# Side-chain swaps in a nanobody against a RING-type domain-containing protein

The target is a eumetazoan RING-type domain-containing protein: MHIDMLMERRIKLEALNNHIICTICQGYLIDATTVTECLHTFCKSCLVKHLEENNTCPTCQQVIHQSHPLNYISFDRTMQDIVYKLVPELQDSEFLEQTTVVGYFPTP

The starting nanobody, numbered sequentially like the target, is: QVQLVESGGGLVQPGGRLRLSCAASGFTFSTFNMQWYRQSPGTERELVAAIRSFLDLTDYGDSVKGRFTISRDNAKTTVYLEMNSLKPEDTATYYCSAVDNSVRYWGRGTQVTVSS

The predicted pose of the binder on its target:
């Protein structure tokens, strides 16, 4: 019974992963940040680091802005709230330490 | 052949209402994020409203929040923009756009003019 509940939750998360996982780091979204032009979402730190050397969306390769790409990304509170609702453990500092060492969900 | 065809634009008085439609064909509509942009002569194109394929999540430009509502109908492959409390500053050509992980499509636009 306990194992069945964990398996069902894992199946639900795997079905949603392409919407709540950062494609740069393959982890759940932390400080979810959305490119306003194409609505693709990444971790803030991942996207900001990518934009230091690029001006394109990491997912769709469209140019975000020719010279000021950081003006066309924004924190996505709605998306971050969804991620926390689906993975409430992500708000736990002990879980975050464990996740960065050992992936317990379908993330590296 | 991909098409995005906007309709519903026109001339309206300040405080008025309009409903724009964007009929889509030639692609898998339900997997695309849909957006409305607008542009006035001499200005850059600005994002007005967006609705994602994921959970129909909506976003709005600050200047239209509370006055405009975006919605989509996947069965009719159509996205809508309900515009209320229209102001002269809303005068622009309004463009429908569709974007997924690979491509972006644009409509030809429909004119909205808010004037006494």
């Amino acid at each position: 019974m306990h194992i069945d509940m964990l398996m069902e939750r894992r199946i639900k998360l795997e079905a949603l992963n392409n919407h709540i996982i950062c494609t740069i780091c393959q982890g759940y979204l932390i400080d979810a940040t959305t490119v306003t032009e194409c609505l693709h979402t990444f971790c803030k730190s991942c996207l900001v680091k990518h934009l230091e050397e690029n001006n394109t969306c990491p997912t769709c390769q469209q140019v975000i802005h020719q010279s000021h790409p950081l003006n066309y990304i924004s924190f996505d509170r709605t998306m971050q709230d969804i991620v926390y609702k689906l993975v409430p453990e992500l708000q736990d500092s002990e879980f975050l330490e464990q996740t960065t060492v050992v992936g317990y969900f379908p993330t590296p | 052949q991909v098409q995005l065809v906007e309709s519903g634009g026109g001339l309206v008085q300040p405080g008025g209402r309009l409903r724009l439609s964007c009929a889509a064909s030639g692609f898998t509509f339900s997997t695309f994020n849909m957006q409305w942009y607008r542009q006035s002569p001499g200005t850059e194109r600005e994002l007005v409203a967006a609705i994602r394929s994921f959970l129909d999540l909506t976003d709005y430009g600050d200047s239209v929040k509370g006055r405009f509502t975006i919605s989509r109908d996947n069965a009719k492959t159509t996205v809508y923009l309900e515009m209320n409390s229209l102001k002269p500053e809303d005068t622009a050509t309004y463009y429908c756009s569709a974007v997924d992980n690979s491509v972006r499509y644009w409509g030809r636009g429909t004119q909205v003019t808010v004037s006494s």

All structures and outcomes here come from computation, not from measurements of binding.

## F54Q/D100H/V103Q

F54Q/D100H/V103Q is predicted to weaken binding greatly. In the starting design, CDR2 Phe54 rests against the target's helical His19 and Met79, while CDR3 Asp100 and Val103 only graze the target. The variant cannot be placed reliably. Losing the aromatic ring is a plausible cause, but the three swaps cannot be separated.

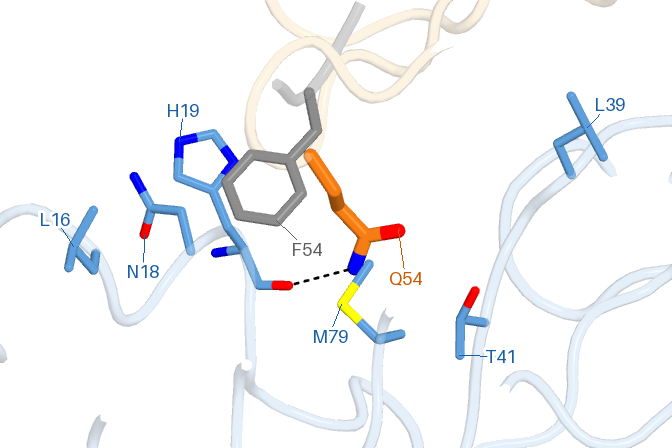
F54Q near target His19 and Met79, with the old side chain gray, the new one orange and target residues blue. In every panel, a dashed line is a polar contact in that particular model; only those that persist from model to model count as bonds in the text.

## R52S

On its own, R52S is predicted to be severely damaging. Arg52 in CDR2 lies against target Leu39 and forms a salt bridge with target Asp76. Serine is short and uncharged, and no dependable complex emerges, suggesting that this position needs reach, positive charge or both.

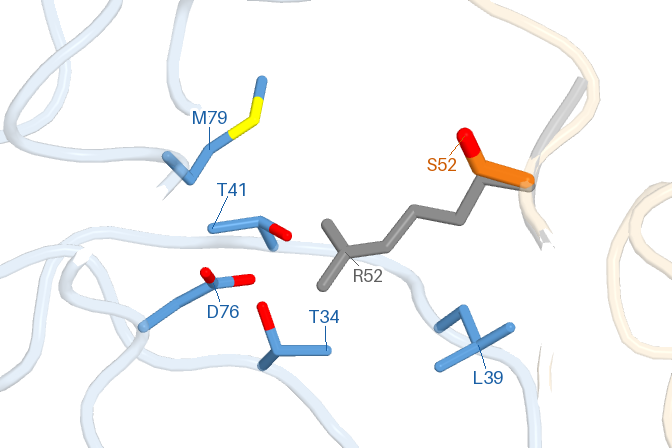
R52S laid onto the earlier pose, near target Leu39 and Asp76.

## F54L/D100N/R104I

The prediction for F54L/D100N/R104I is strongly deleterious. The nanobody adopts a different pose, with Leu54 meeting target Tyr28, Val87 and Glu89. CDR3 Arg104 had hydrogen-bonded to target Gln62 and the backbone of target Glu37, whereas isoleucine has no side-chain donor and finds no stable partner. Either change could destabilize the original arrangement.

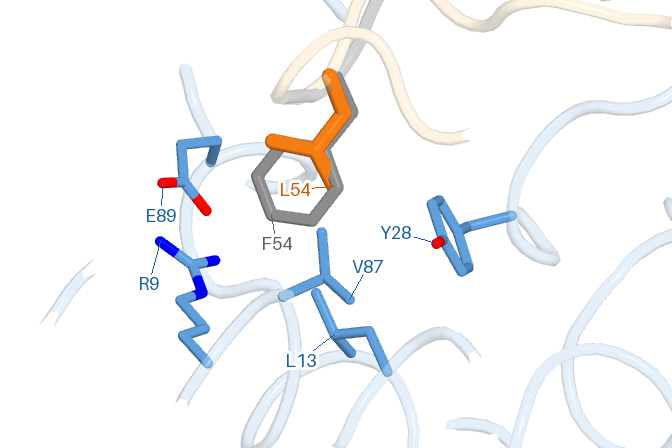
F54L near target Tyr28, Val87 and Glu89, with the old binder laid onto the new pose.

## F54W/R104N

F54W/R104N is predicted to weaken binding sharply. The model settles on no reliable pose. Tryptophan may be too bulky beside target His19 and Met79, or asparagine too short to replace the hydrogen bonds of Arg104.

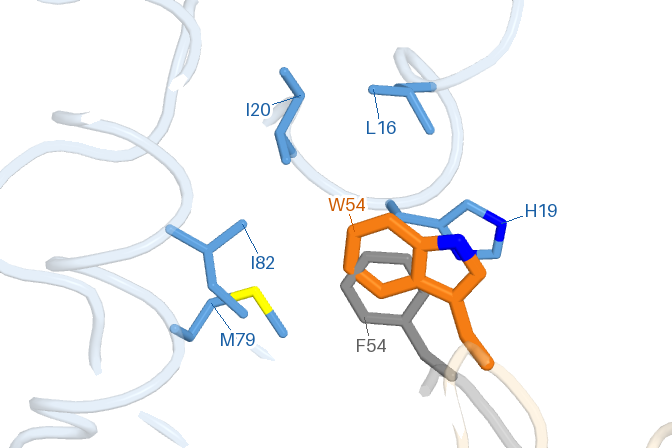
F54W among target Leu16, His19, Ile20, Met79 and Ile82.

## V103Y

V103Y is predicted to strengthen binding, and this variant becomes the incumbent. Like valine, the CDR3 tyrosine only brushes target Gln62, but neighboring Arg104 now lies against that residue. The effect may be indirect, since the contacts of Tyr103 itself do not explain it.

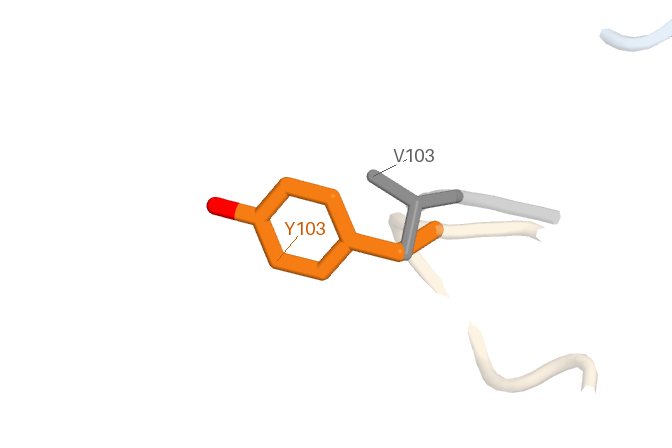
V103Y, with no target residue close enough to be drawn.

## R52K/F54Y/D59L

Together, R52K/F54Y/D59L are predicted to be neutral, and the incumbent stands. Lys52 preserves the salt bridge to target Asp76, and Tyr54 touches target Leu16 as well as His19 and Met79. CDR2 position 59, previously without a steady partner, now meets target Thr34 and Asp76. Elsewhere, new hydrogen bonds to target Thr36, Tyr72 and Thr78 accompany the loss of bonds to the backbone of target Glu37 and Cys38.

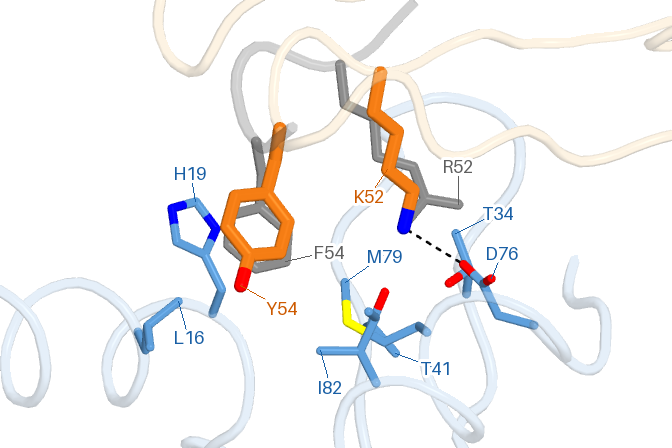
F54Y and R52K, with target Leu16, His19, Asp76 and Met79.

## R52K/D59L

R52K/D59L is predicted to be beneficial, and both swaps are carried forward. Lys52 again pairs with target Asp76, and Leu59 settles against the same residue. Removing the binder's aspartate may relieve repulsion between two acids, although its share of the gain is not isolated. Binder Gln35 and Glu44 gain hydrogen bonds to target Thr36 and Tyr72, and Leu55 reaches target Ile82. This variant differs from the previous one only in retaining Phe54, so phenylalanine appears preferable to tyrosine here.

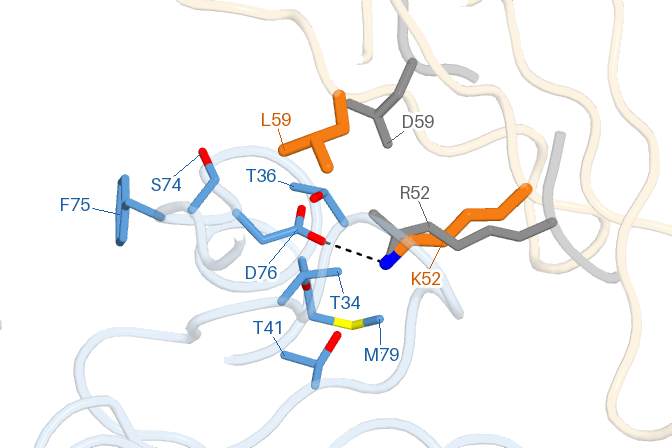
R52K and D59L near target Thr34, Thr41 and Asp76.

## F54Y/L55K

Binding is predicted to weaken with F54Y/L55K. Tyr54 adds a hydrogen bond to target Asn17 but gives up contact with Leu16. Lys55, also in CDR2, still touches target Ile82, though it brings a charge to a nonpolar neighbor. Binder Gln35 loses its bond to the target's Glu37 backbone. Extra polarity seems a poor match for this helical surface.

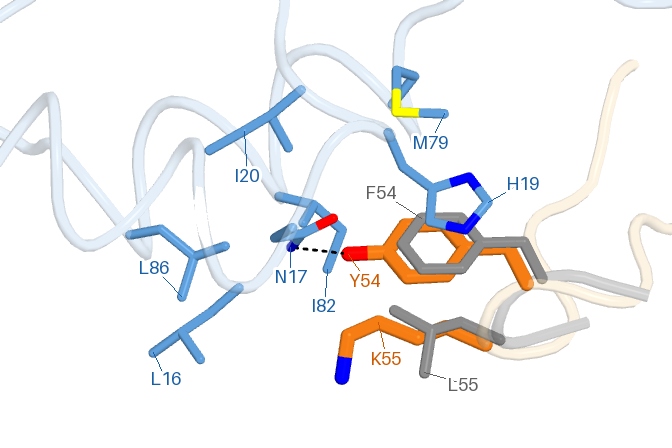
F54Y and L55K, with target Leu16, Asn17, His19, Met79 and Ile82.

## F32Y/L59D

F32Y/L59D is predicted to be highly damaging. CDR1 position 32 has no lasting target contact with either ring, while the restored Asp59 loses leucine's contact with target Asp76. The pose shifts, and contacts with target Thr36, Tyr72 and Ile82 disappear. Repulsion between the aspartates would fit, though an effect of Tyr32 cannot be excluded.

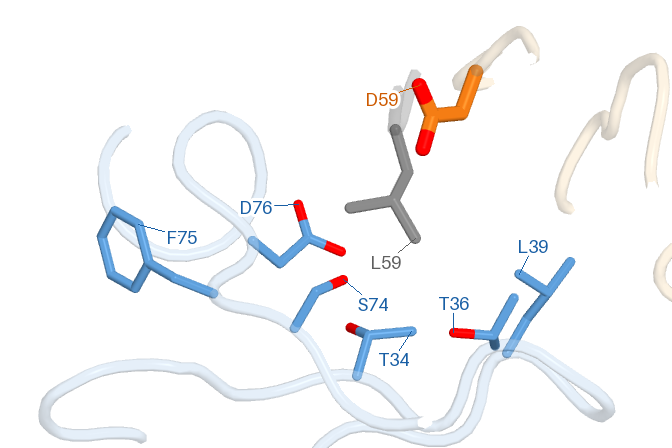
L59D near target Thr34 and Asp76.

## A50G/D56G/L57I

A50G/D56G/L57I, all in CDR2, is predicted to be advantageous and yields the new incumbent. Gly50 largely relinquishes alanine's contact with target Leu39, position 56 remains without a partner, and Ile57 keeps leucine's contacts with target Thr78, Met79 and Ile82. Binder Asn33 and framework Tyr37 recover hydrogen bonds to the backbone of target Cys38 and Glu37, respectively, and Lys52 gains one to target Thr34. Bonds to target Tyr72 and Thr78 are lost. The glycines may let the nanobody seat more closely, but no single swap can be credited.

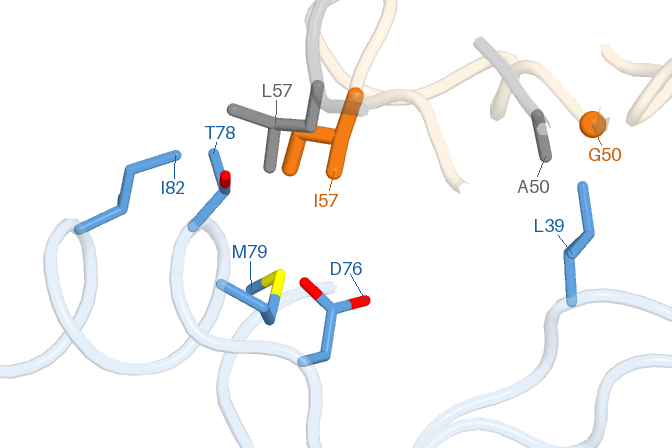
L57I and A50G, with target Leu39, Thr78, Met79 and Ile82.

## N33I/F54D

N33I/F54D is predicted to be very deleterious. No credible pose remains. Isoleucine cannot reproduce the hydrogen bond from CDR1 Asn33 to the target's Cys38 backbone, and aspartate puts a charge where Phe54 covered target His19, Ile20 and Met79. Either loss could be responsible.

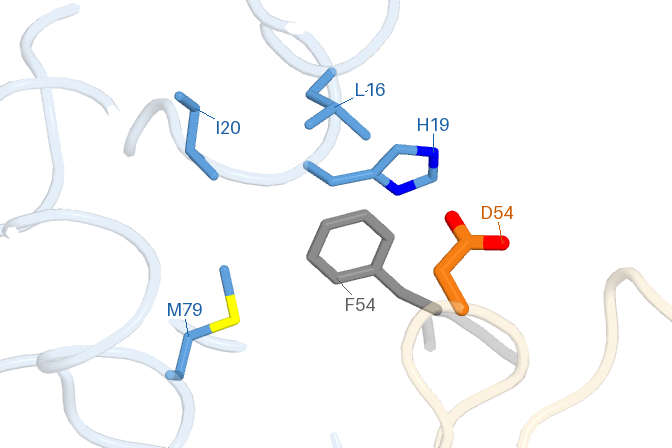
F54D laid onto the earlier pose, near target His19, Ile20 and Met79.

## Q35I/F54Q/V99F

With Q35I/F54Q/V99F, binding is predicted to weaken substantially. CDR1 Ile35 still touches target Leu39 but forfeits glutamine's hydrogen bonds to the backbone of target Thr36 and Glu37. Gln54 retains only target His19. In CDR3, Phe99 extends beyond target Cys38 to His40, Cys60 and Gln62, yet this broader contact apparently cannot offset the losses.

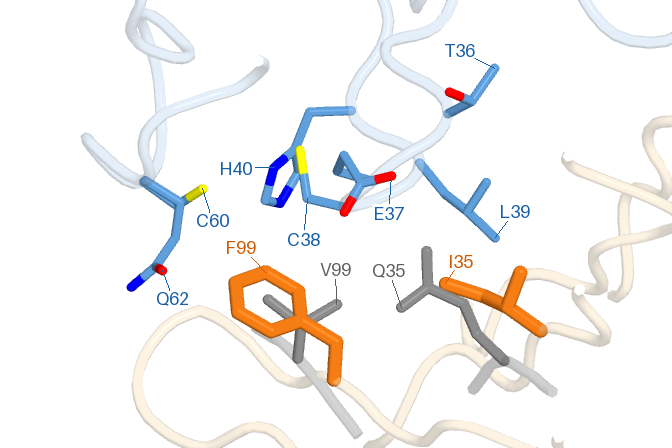
Q35I and V99F, with target Thr36, Glu37, Cys38, Leu39 and His40.

## F54Y/I57R/D100K

The combination F54Y/I57R/D100K is predicted to be severely damaging. Its placement on the target is uncertain. Arginine replaces a hydrophobic side chain facing target Thr78, Met79 and Ile82, where a charge would probably be costly. Tyr54 and Lys100, the latter at a position that skimmed target His40 and Cys60, may also contribute.

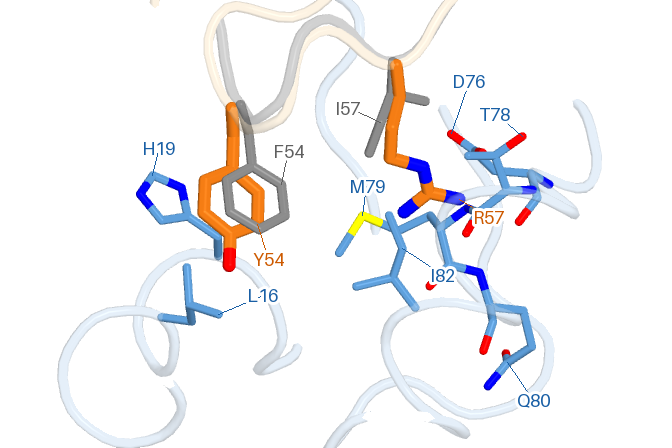
F54Y and I57R laid onto the earlier pose, near target His19, Thr78, Met79 and Ile82.

## V99I

V99I is predicted to be tolerated, with no clear gain, so Val99 stays. Isoleucine keeps the contact with target Cys38 and reaches target Gln62, while binder Phe54 loses touch with target Ile20. There appears to be room for one more carbon, but little reward for it.

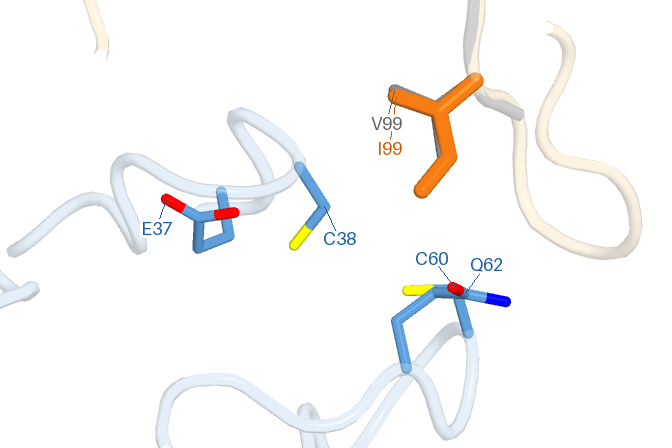
V99I near target Cys38 and Gln62.

## N33Y/L55M

N33Y/L55M is predicted to weaken binding markedly. Tyr33 lies against target Leu39 and His40 but lacks asparagine's hydrogen bond to the Cys38 backbone. Met55 preserves the contact with target Ile82, and Leu59 loses target Thr34. Position 33 is the likelier cause, perhaps through bulk as well as the missing bond, since earlier variants lose that bond without such a penalty.

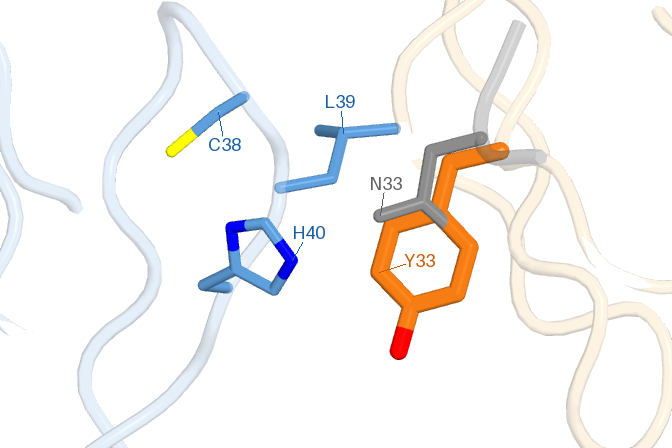
N33Y beside target Cys38, Leu39 and His40.

## L55N/R104S

L55N/R104S is predicted to be strongly deleterious. The complex cannot be modelled with confidence. Asparagine removes a hydrophobic partner for target Ile82, and serine is probably too short to reach the target's Glu37 backbone as Arg104 does.

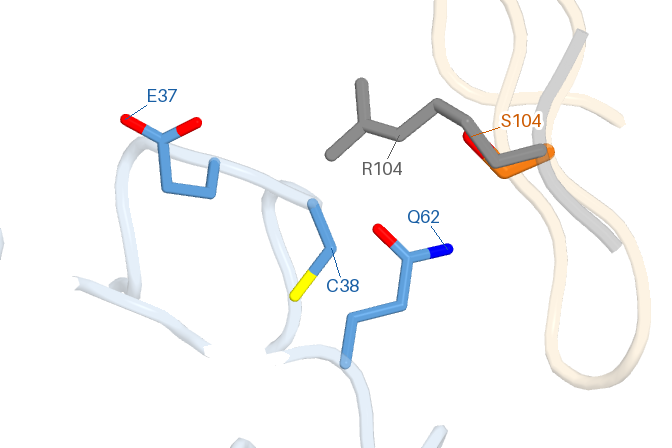
R104S near target Glu37, Cys38 and Gln62.

## The resulting design and the target's preferences

The best design overall carries A50G/R52K/D56G/L57I/D59L/V103Y and is predicted to bind far better than the start, with a confidently modelled interface.

Its sequence is: QVQLVESGGGLVQPGGRLRLSCAASGFTFSTFNMQWYRQSPGTERELVAGIKSFLGITLYGDSVKGRFTISRDNAKTTVYLEMNSLKPEDTATYYCSAVDNSYRYWGRGTQVTVSS

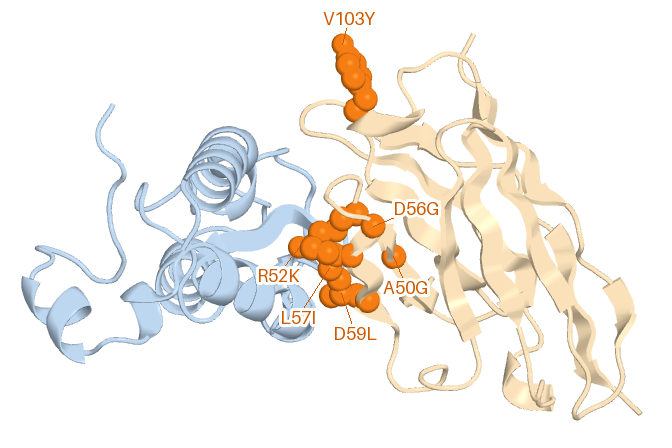
The final complex, with the target pale blue, the binder pale orange and side chains that differ from the start as orange spheres.

On the target's helical surface, the predictions favor hydrophobic CDR2 side chains: Phe54 against His19, Ile20 and Met79, Leu55 against Ile82, and Ile57 against Thr78, Met79 and Ile82. Near target Asp76 and Thr34, they favor a long cation at binder position 52 and leucine at 59. Gly50, Gly56 and Tyr103 accompany predicted gains while making little direct contact.

Along target Thr36 to His40, the predictions favor hydrogen-bonding side chains. Binder Asn33, Gln35, Tyr37 and Arg104 engage the exposed backbone, and Asn101 bonds to target His40. Valine or isoleucine suffices at binder position 99, against target Cys38.

The predictions argue against serine at binder position 52, an acid at 59, polar or charged residues at 54, 55 and 57, and replacement of Asn33, Gln35 or Arg104. Apart from the first, these cautions rest largely on combined swaps and are correspondingly less certain.